Side-chain changes in a minibinder against bacterial aspartate 1-decarboxylase

The starting design was a 66-residue, three-helix minibinder modelled against bacterial aspartate 1-decarboxylase. All structures and binding effects here are computational estimates that experiments would have to confirm.

Target: MFRTMLKSKIHRATVTQADLHYVGSVTVDEDLLDAADLLPGEQVAIVDITNGARLETYVIPGRRGSGVIGINGAAAHLVHPGDLVILISYGQMDDAEARAYRPKVVHVDADNKIVELTADPTTAAPGTAGAPVPNPLAATPA

Starting binder: QHPLALFSPEQQARILAYLERQHARGGQPNPGNPRSARLSPEERRRERERHDRLYERAVRYAEENQ

Here is the predicted structure of the unmutated complex.
């Protein structure tokens, strides 16, 4: 039996640009793609914390170190520069792999610079500063 | 347990290279980011400290696990 499991996420990133004129995709700083184990063309879900929008698209690489999160195509009607988003990738895993898999969770600052790497998807980062705050209702990761 | 342990050696090298580049920039903001201008000096200092701590732990992990 295969399960769809959280593979990685980039948590509370800032959308830096939007362009209605390009094919539906999301441009992501290639350094962030590396940390989130994302390949060019890989599907991601985008959840907009600022306004509640949710969509799916594929990633294309952006210039390393730029901090770019660029929303391309019709999604730019929903997700705007300055919004906070979560980029989420899922993987198909058999039952044994799914039970052992530890996701790659990337926390970024307001400049989309990496400030935390963790395997605990239940840890919430406080605002734009401070240490991540555990979810008190979540089980502790093994 | 350092989360770099979840990555292949090649992926670890790419992540370390990123952290080195950001460390060398001394916490300079990314141009064109609409949220970056809204940070107070105290908030920006705390974010730089988080990055520096991540960088130092990553380097130590890589040295100990060569």
């Amino acid at each position: 039996m295969f399960r769809t499991m959280l593979k990685s996420k980039i948590h509370r990133a800032t959308v830096t640009q939007a362009d209605l004129h390009y094919v539906g995709s999301v441009t992501v700083d290639e350094d962030l793609l590396d940390a989130a184990d994302l390949l060019p063309g890989e599907q991601v879900a985008i959840v907009d914390i600022t306004n509640g929008a949710r969509l799916e698209t594929y990633v294309i690489p952006g210039r390393r170190g730029s901090g770019v999160i660029g929303i391309n195509g019709a999604a730019a009607h929903l997700v705007h520069p300055g919004d906070l988003v979560i980029l989420i990738s899922y993987g198909q895993m058999d039952d044994a792999e799914a039970r052992a898999y530890r996701p790659k969770v990337v926390h970024v600052d307001a400049d989309n610079k990496i400030v935390e790497l963790t395997a605990d998807p239940t840890t919430a980062a406080p605002g734009t500063a401070g240490a991540p705050v555990p979810n008190p209702l979540a089980a502790t990761p093994a | 347990q350092h989360p770099l342990a979840l990555f292949s050696p090649e992926q670890q090298a790419r992540i370390l290279a990123y952290l080195e580049r950001q460390h060398a920039r001394g916490g300079q903001p990314n141009p064109g980011n609409p949220r970056s201008a809204r940070l107070s000096p105290e908030e920006r200092r705390r974010e730089r400290e988080r990055h520096d701590r991540l960088y130092e732990r990553a380097v130590r992990y890589a040295e100990e696990n060569q």

The binder's opening loop and first helix lay against target Asp31, Asp34, Ala35 and Lys104. Its middle loop and second helix reached target Thr14, Thr16 and the loop around Asp111, while its third helix covered target Ile114 and Val115. Each round altered the best design so far, called the parent.

1. The binder bearing p.Phe7Lys and p.Ile15Asp was predicted to engage the target less tightly than the parent. In the opening loop, Phe7 had rested on target Ala35 and Lys104. Lys7 hydrogen-bonded to the Ala35 backbone but packed only against Lys104. In the first helix, Asp15 only grazed Ala35, which Ile15 had covered. Trading two hydrophobic groups for charges probably cost packing, and both changes were dropped.

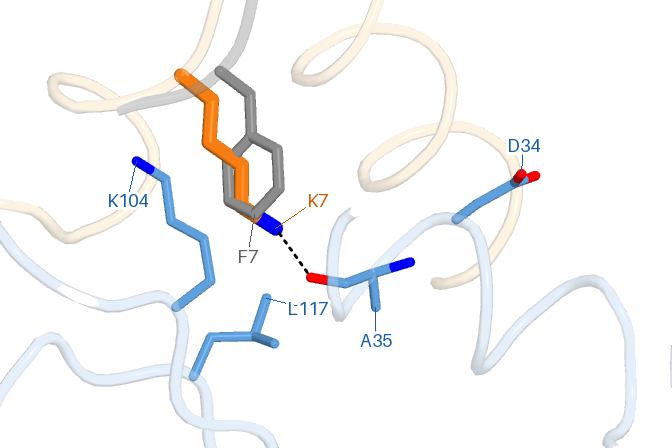
Position 7 with p.Phe7Lys near target Ala35 and Lys104, with the old side chain gray, the new one orange and target residues blue. In every panel, a dashed line is a polar contact in that particular model; the text goes by what most predictions agree on, which may be fewer bonds.

2. For this binder, p.Leu6Tyr with p.Asn33Ser was predicted to hinder binding severely. Leu6 had packed against target Arg102 and Ala119, while Asn33, in the middle loop, had touched target Thr16 and hydrogen-bonded to the Ala110 backbone. The variant could not be placed reliably, so neither change could be singled out. The parent stayed.

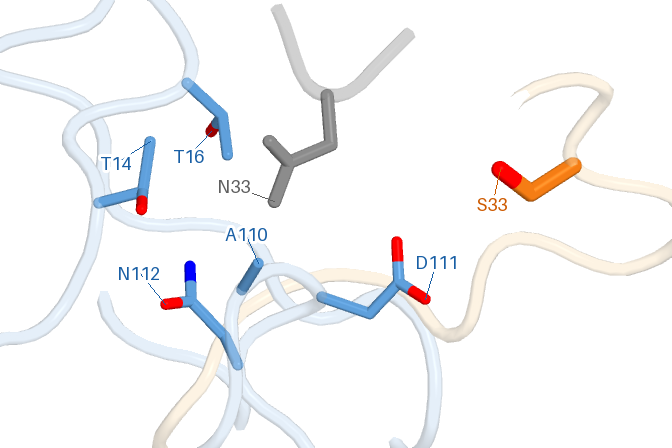
The p.Asn33Ser change, overlaid on the parent's pose, near target Thr16 and Ala110.

3. The modelled interface after p.Ile15Val and p.Pro29Leu was plausibly far less stable, and the pair was discarded. No dependable binding mode emerged. Valine may have shortened the reach to target Ala35, or losing proline may have loosened a loop that only skirted target Asp111 and Lys113.

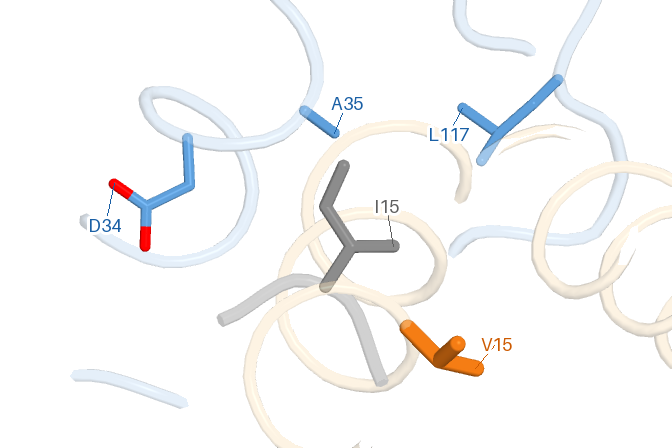
The p.Ile15Val change, overlaid on the parent's pose, near target Ala35.

4. The binder bearing p.Phe7Tyr was expected to grip the target more tightly, and it became the parent. Tyr7 kept the ring's packing on target Ala35 and Lys104 and added a hydrogen bond to the Ala35 backbone. Its hydroxyl apparently supplied a polar contact like that of Lys7 without giving up the aromatic surface.

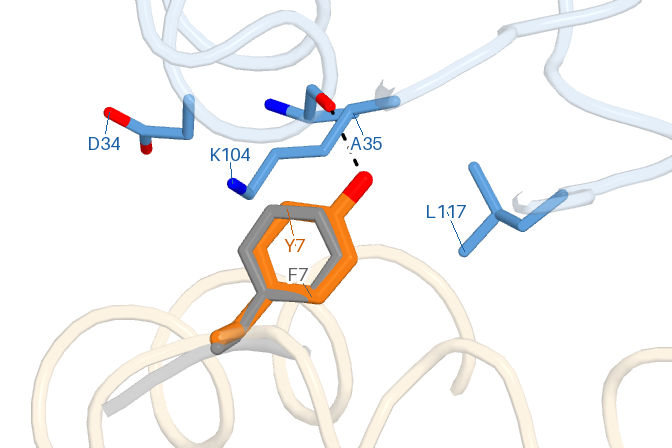
The p.Phe7Tyr change beside target Ala35 and Lys104.

5. For this binder, p.Asn30Lys was computed to be roughly binding-neutral and was not kept. Loop residue Asn30 had hydrogen-bonded to the backbones of target Ser66 and Asp111, whereas Lys30 reached the target Gly65 backbone. Packing on Ser66 and Asp111 survived, as did a bond from the binder's own backbone to Asp111, which may have mattered more than the side chain.

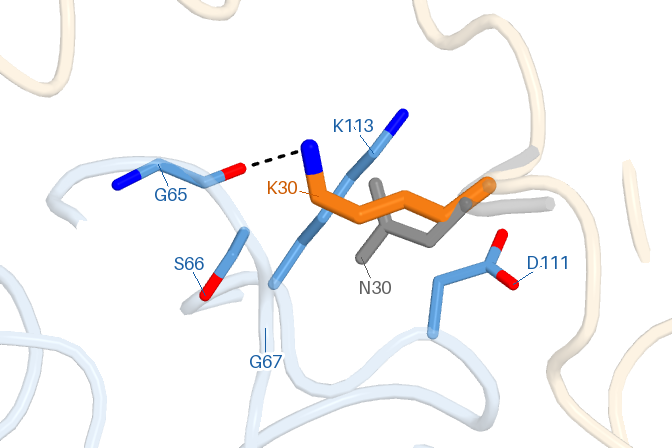
The p.Asn30Lys change beside target Gly65, Ser66 and Asp111.

6. The modelled interface after p.His51Phe was plausibly more stable, and the change was carried forward. In this parent's third helix, His51 only brushed target Ile114 and Val115, and Phe51 did likewise. Nearby binder Leu54 gained packing on target Leu117, but binder Arg44 lost its salt bridge to target Asp111. A hydrophobic ring may have settled the helix, though the contacts gave no clear explanation.

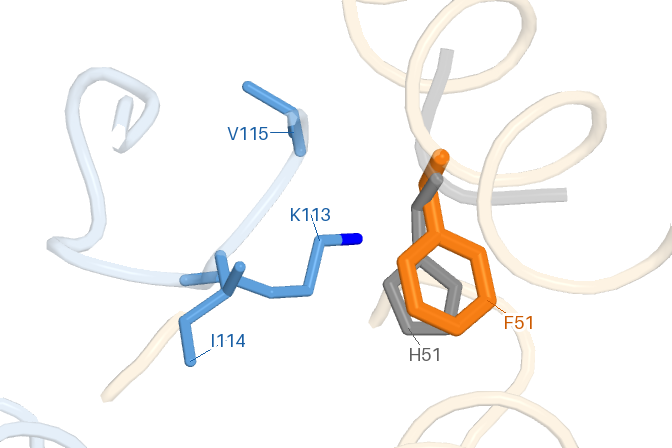
The p.His51Phe change near target Ile114 and Val115.

7. The binder bearing p.Asn33Val was predicted to engage the target far less tightly and was set aside. It had no trustworthy placement. Valine could not supply the side-chain hydrogen bond from Asn33 to the target Ala110 backbone, but without a pose the cause remained uncertain.

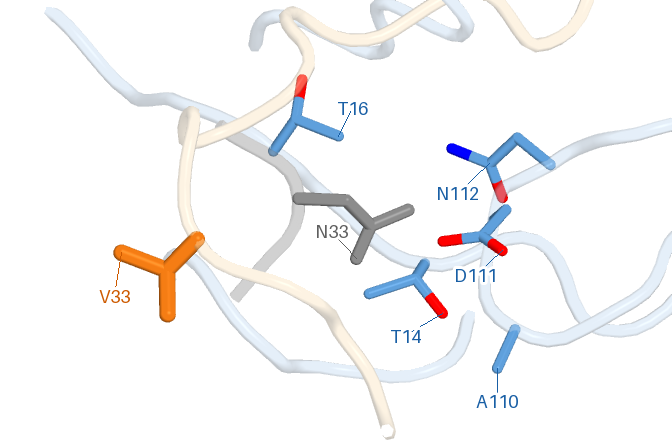
The p.Asn33Val change, overlaid on the parent's pose, near target Ala110 and Asp111.

8. For this binder, p.Asn30Leu was predicted to make little difference to binding, so the parent stayed. Leu30 lost the side-chain hydrogen bond to target Asp111 but packed on Asp111 and Lys113. As with lysine, the bond from the binder's backbone persisted, which probably explained the tolerance.

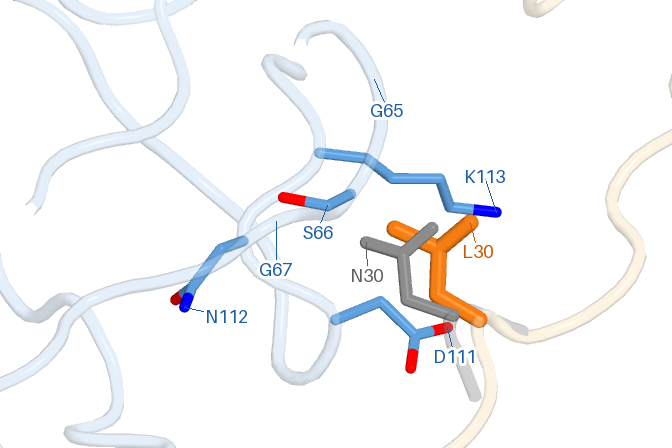
The p.Asn30Leu change beside target Asp111 and Lys113.

9. The modelled interface after p.Pro9Arg and p.Asn33Val was plausibly far less stable, and neither was kept. Pro9, in the first helix, had no lasting target contact. As with Val33 alone, the bond to target Ala110 was removed and no convincing complex formed.

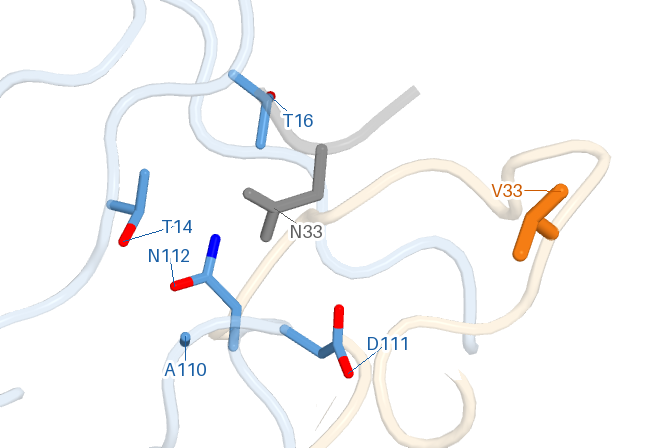
The p.Asn33Val change from this pair, overlaid on the parent's pose, near target Thr16 and Ala110.

10. The binder bearing p.Pro9Arg alone was expected to hold the target about as tightly as the parent, which was retained. Neither residue made steady contact with the target, suggesting that Val33 had driven the previous round's loss.

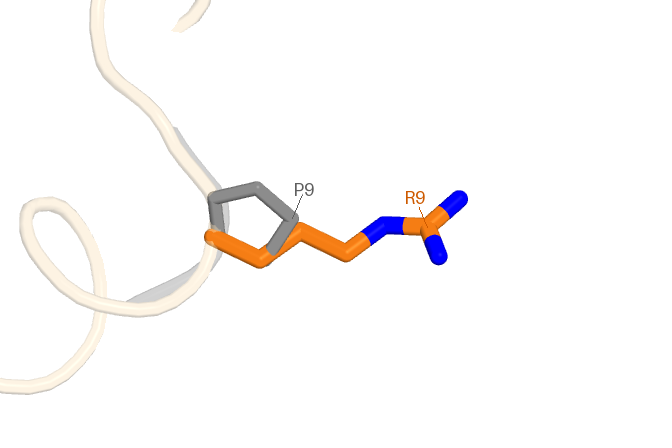
The p.Pro9Arg change, with no target residue close enough to draw.

11. For this binder, p.Glu20Arg with p.Asn33Val was predicted to help binding, and both entered the parent. Val33 gave up the hydrogen bond to target Ala110 and packed on target Thr14, Thr16 and Asp111, where the threonine methyl groups could suit a small hydrophobic residue. Position 20, in the first helix, made no steady target contact before or after. Arg20 was the only difference from round 7 and might have acted through overall charge or the binder's fold, but the contacts did not explain the reversal.

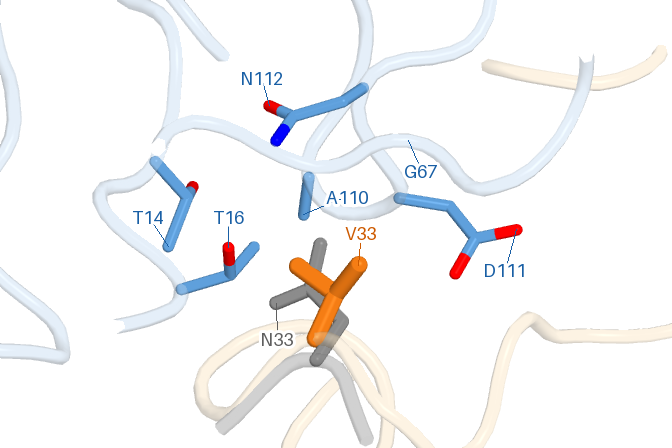
The p.Asn33Val change beside target Thr14, Thr16 and Asp111.

12. The modelled interface after p.Gln22Glu was plausibly as stable as before, and the change was left out. Glu22, in the first helix, kept the glutamine's packing on target Lys113 and added a salt bridge. Such pairs often gain little, because water already stabilizes both charges.

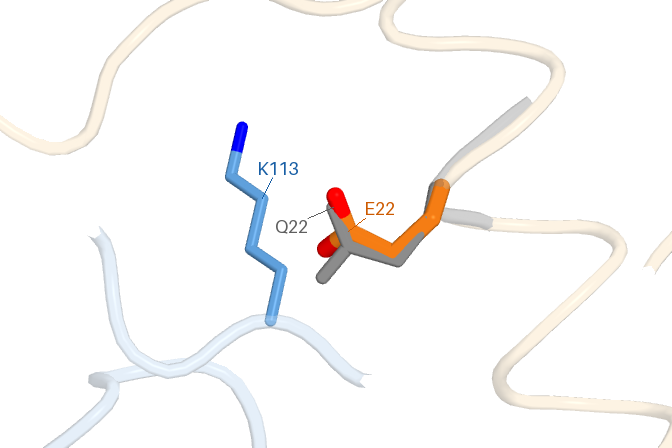
The p.Gln22Glu change beside target Lys113.

13. The binder bearing p.Arg38Leu and p.Glu47Gln was predicted to engage the target more tightly and became the parent. In the third helix, Glu47 had pressed its negative charge against target Asp109. Neutral Gln47 kept that packing and hydrogen-bonded to target Asp109, Asp111 and the Ala110 backbone. Binder Ser36 also gained a backbone bond to Ala110. Position 38, in the second helix, had no steady contact either way. Relieving repulsion was a reasonable explanation, although neither change was tested alone.

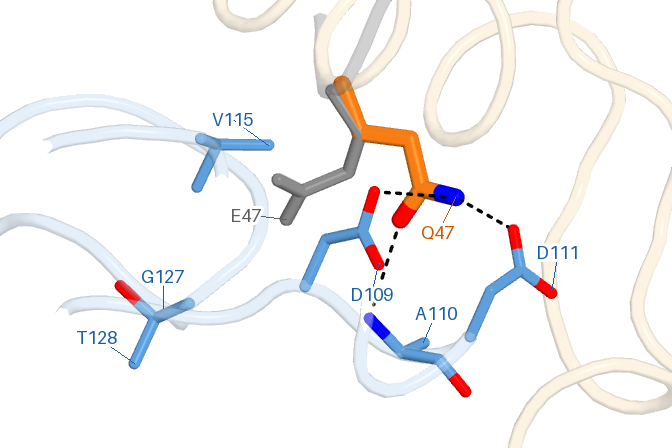
The p.Glu47Gln change beside target Asp109, Ala110 and Asp111.

14. For this binder, p.Tyr7Ile was computed to hinder binding greatly and was rejected. Ile7 still touched target Lys104 but lost both the packing and the hydrogen bond at Ala35. Hydrophobicity alone seemed insufficient without the ring's reach.

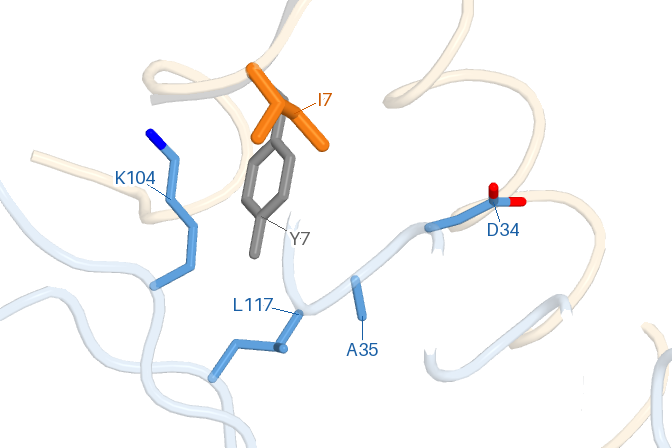
The p.Tyr7Ile change near target Ala35 and Lys104.

15. The modelled interface after p.Arg14Tyr and p.Gln22Leu was plausibly far less stable, so the parent stayed. In the first helix, Arg14 had formed a salt bridge with target Asp34, despite lying near target Arg64, and Gln22 had rested on target Lys113. Losing that bridge was a possible cause, but the variant had no reliable pose and the changes were not separated.

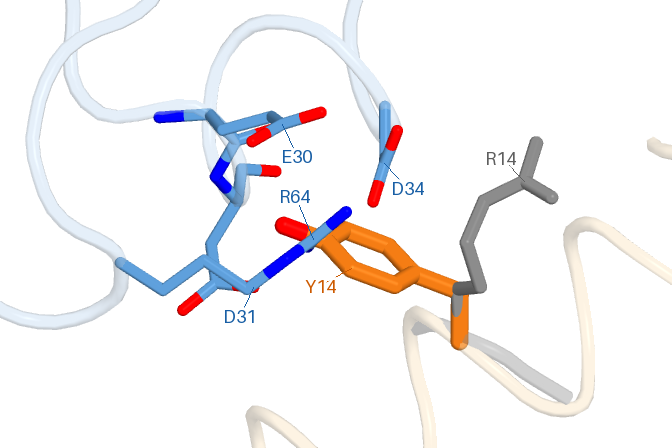
The p.Arg14Tyr change, overlaid on the parent's pose, near target Asp34 and Arg64.

16. The binder bearing p.Leu4Glu and p.Arg35Val was predicted to engage the target far less tightly, and both were dropped. Leu4, in the opening loop, had only glanced off target Leu117, while Arg35, in the second helix, had lain across target Thr14 and Leu84. Valine may have been too short for that span, but no credible pose was available to assign the loss.

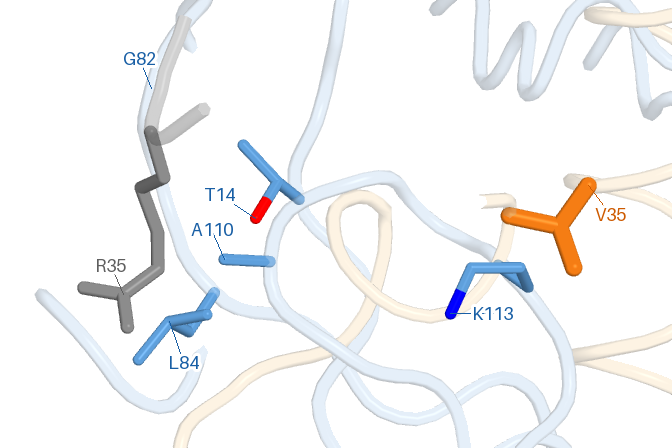
The p.Arg35Val change, overlaid on the parent's pose, near target Thr14 and Leu84.

The best design came from round 13 and carried p.Phe7Tyr, p.Glu20Arg, p.Asn33Val, p.Arg38Leu, p.Glu47Gln and p.His51Phe. It was predicted to bind far better than the start, with a confidently modelled interface.

Final binder: QHPLALYSPEQQARILAYLRRQHARGGQPNPGVPRSALLSPEERRRQRERFDRLYERAVRYAEENQ

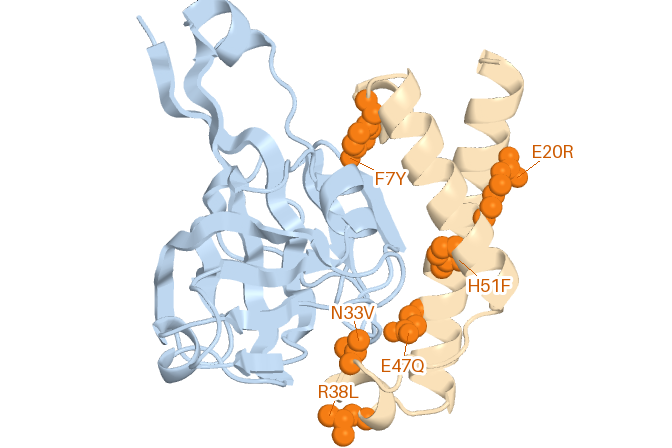
The final complex, with the target pale blue, the binder pale orange and side chains differing from the start as orange spheres.

For this target, the predictions favored an aromatic ring with a hydrogen-bond donor at binder position 7, against target Ala35 and Lys104. They also favored phenylalanine at 51 and, as part of a pair, a neutral amide at 47 beside target Asp109 and Asp111. Valine at 33 was favored only alongside Arg20. Binder Tyr18 and Leu54 covered target Ile114 and Arg21 paired with target Asp31, although these were never varied. Binder positions 9 and 30 tolerated the substitutions tried, and an extra salt bridge at 22 added little. The predictions argued against isoleucine at 7 and, more tentatively because the changes came in pairs, against an acid at 47 or replacing binder Arg14, Ile15 or Arg35.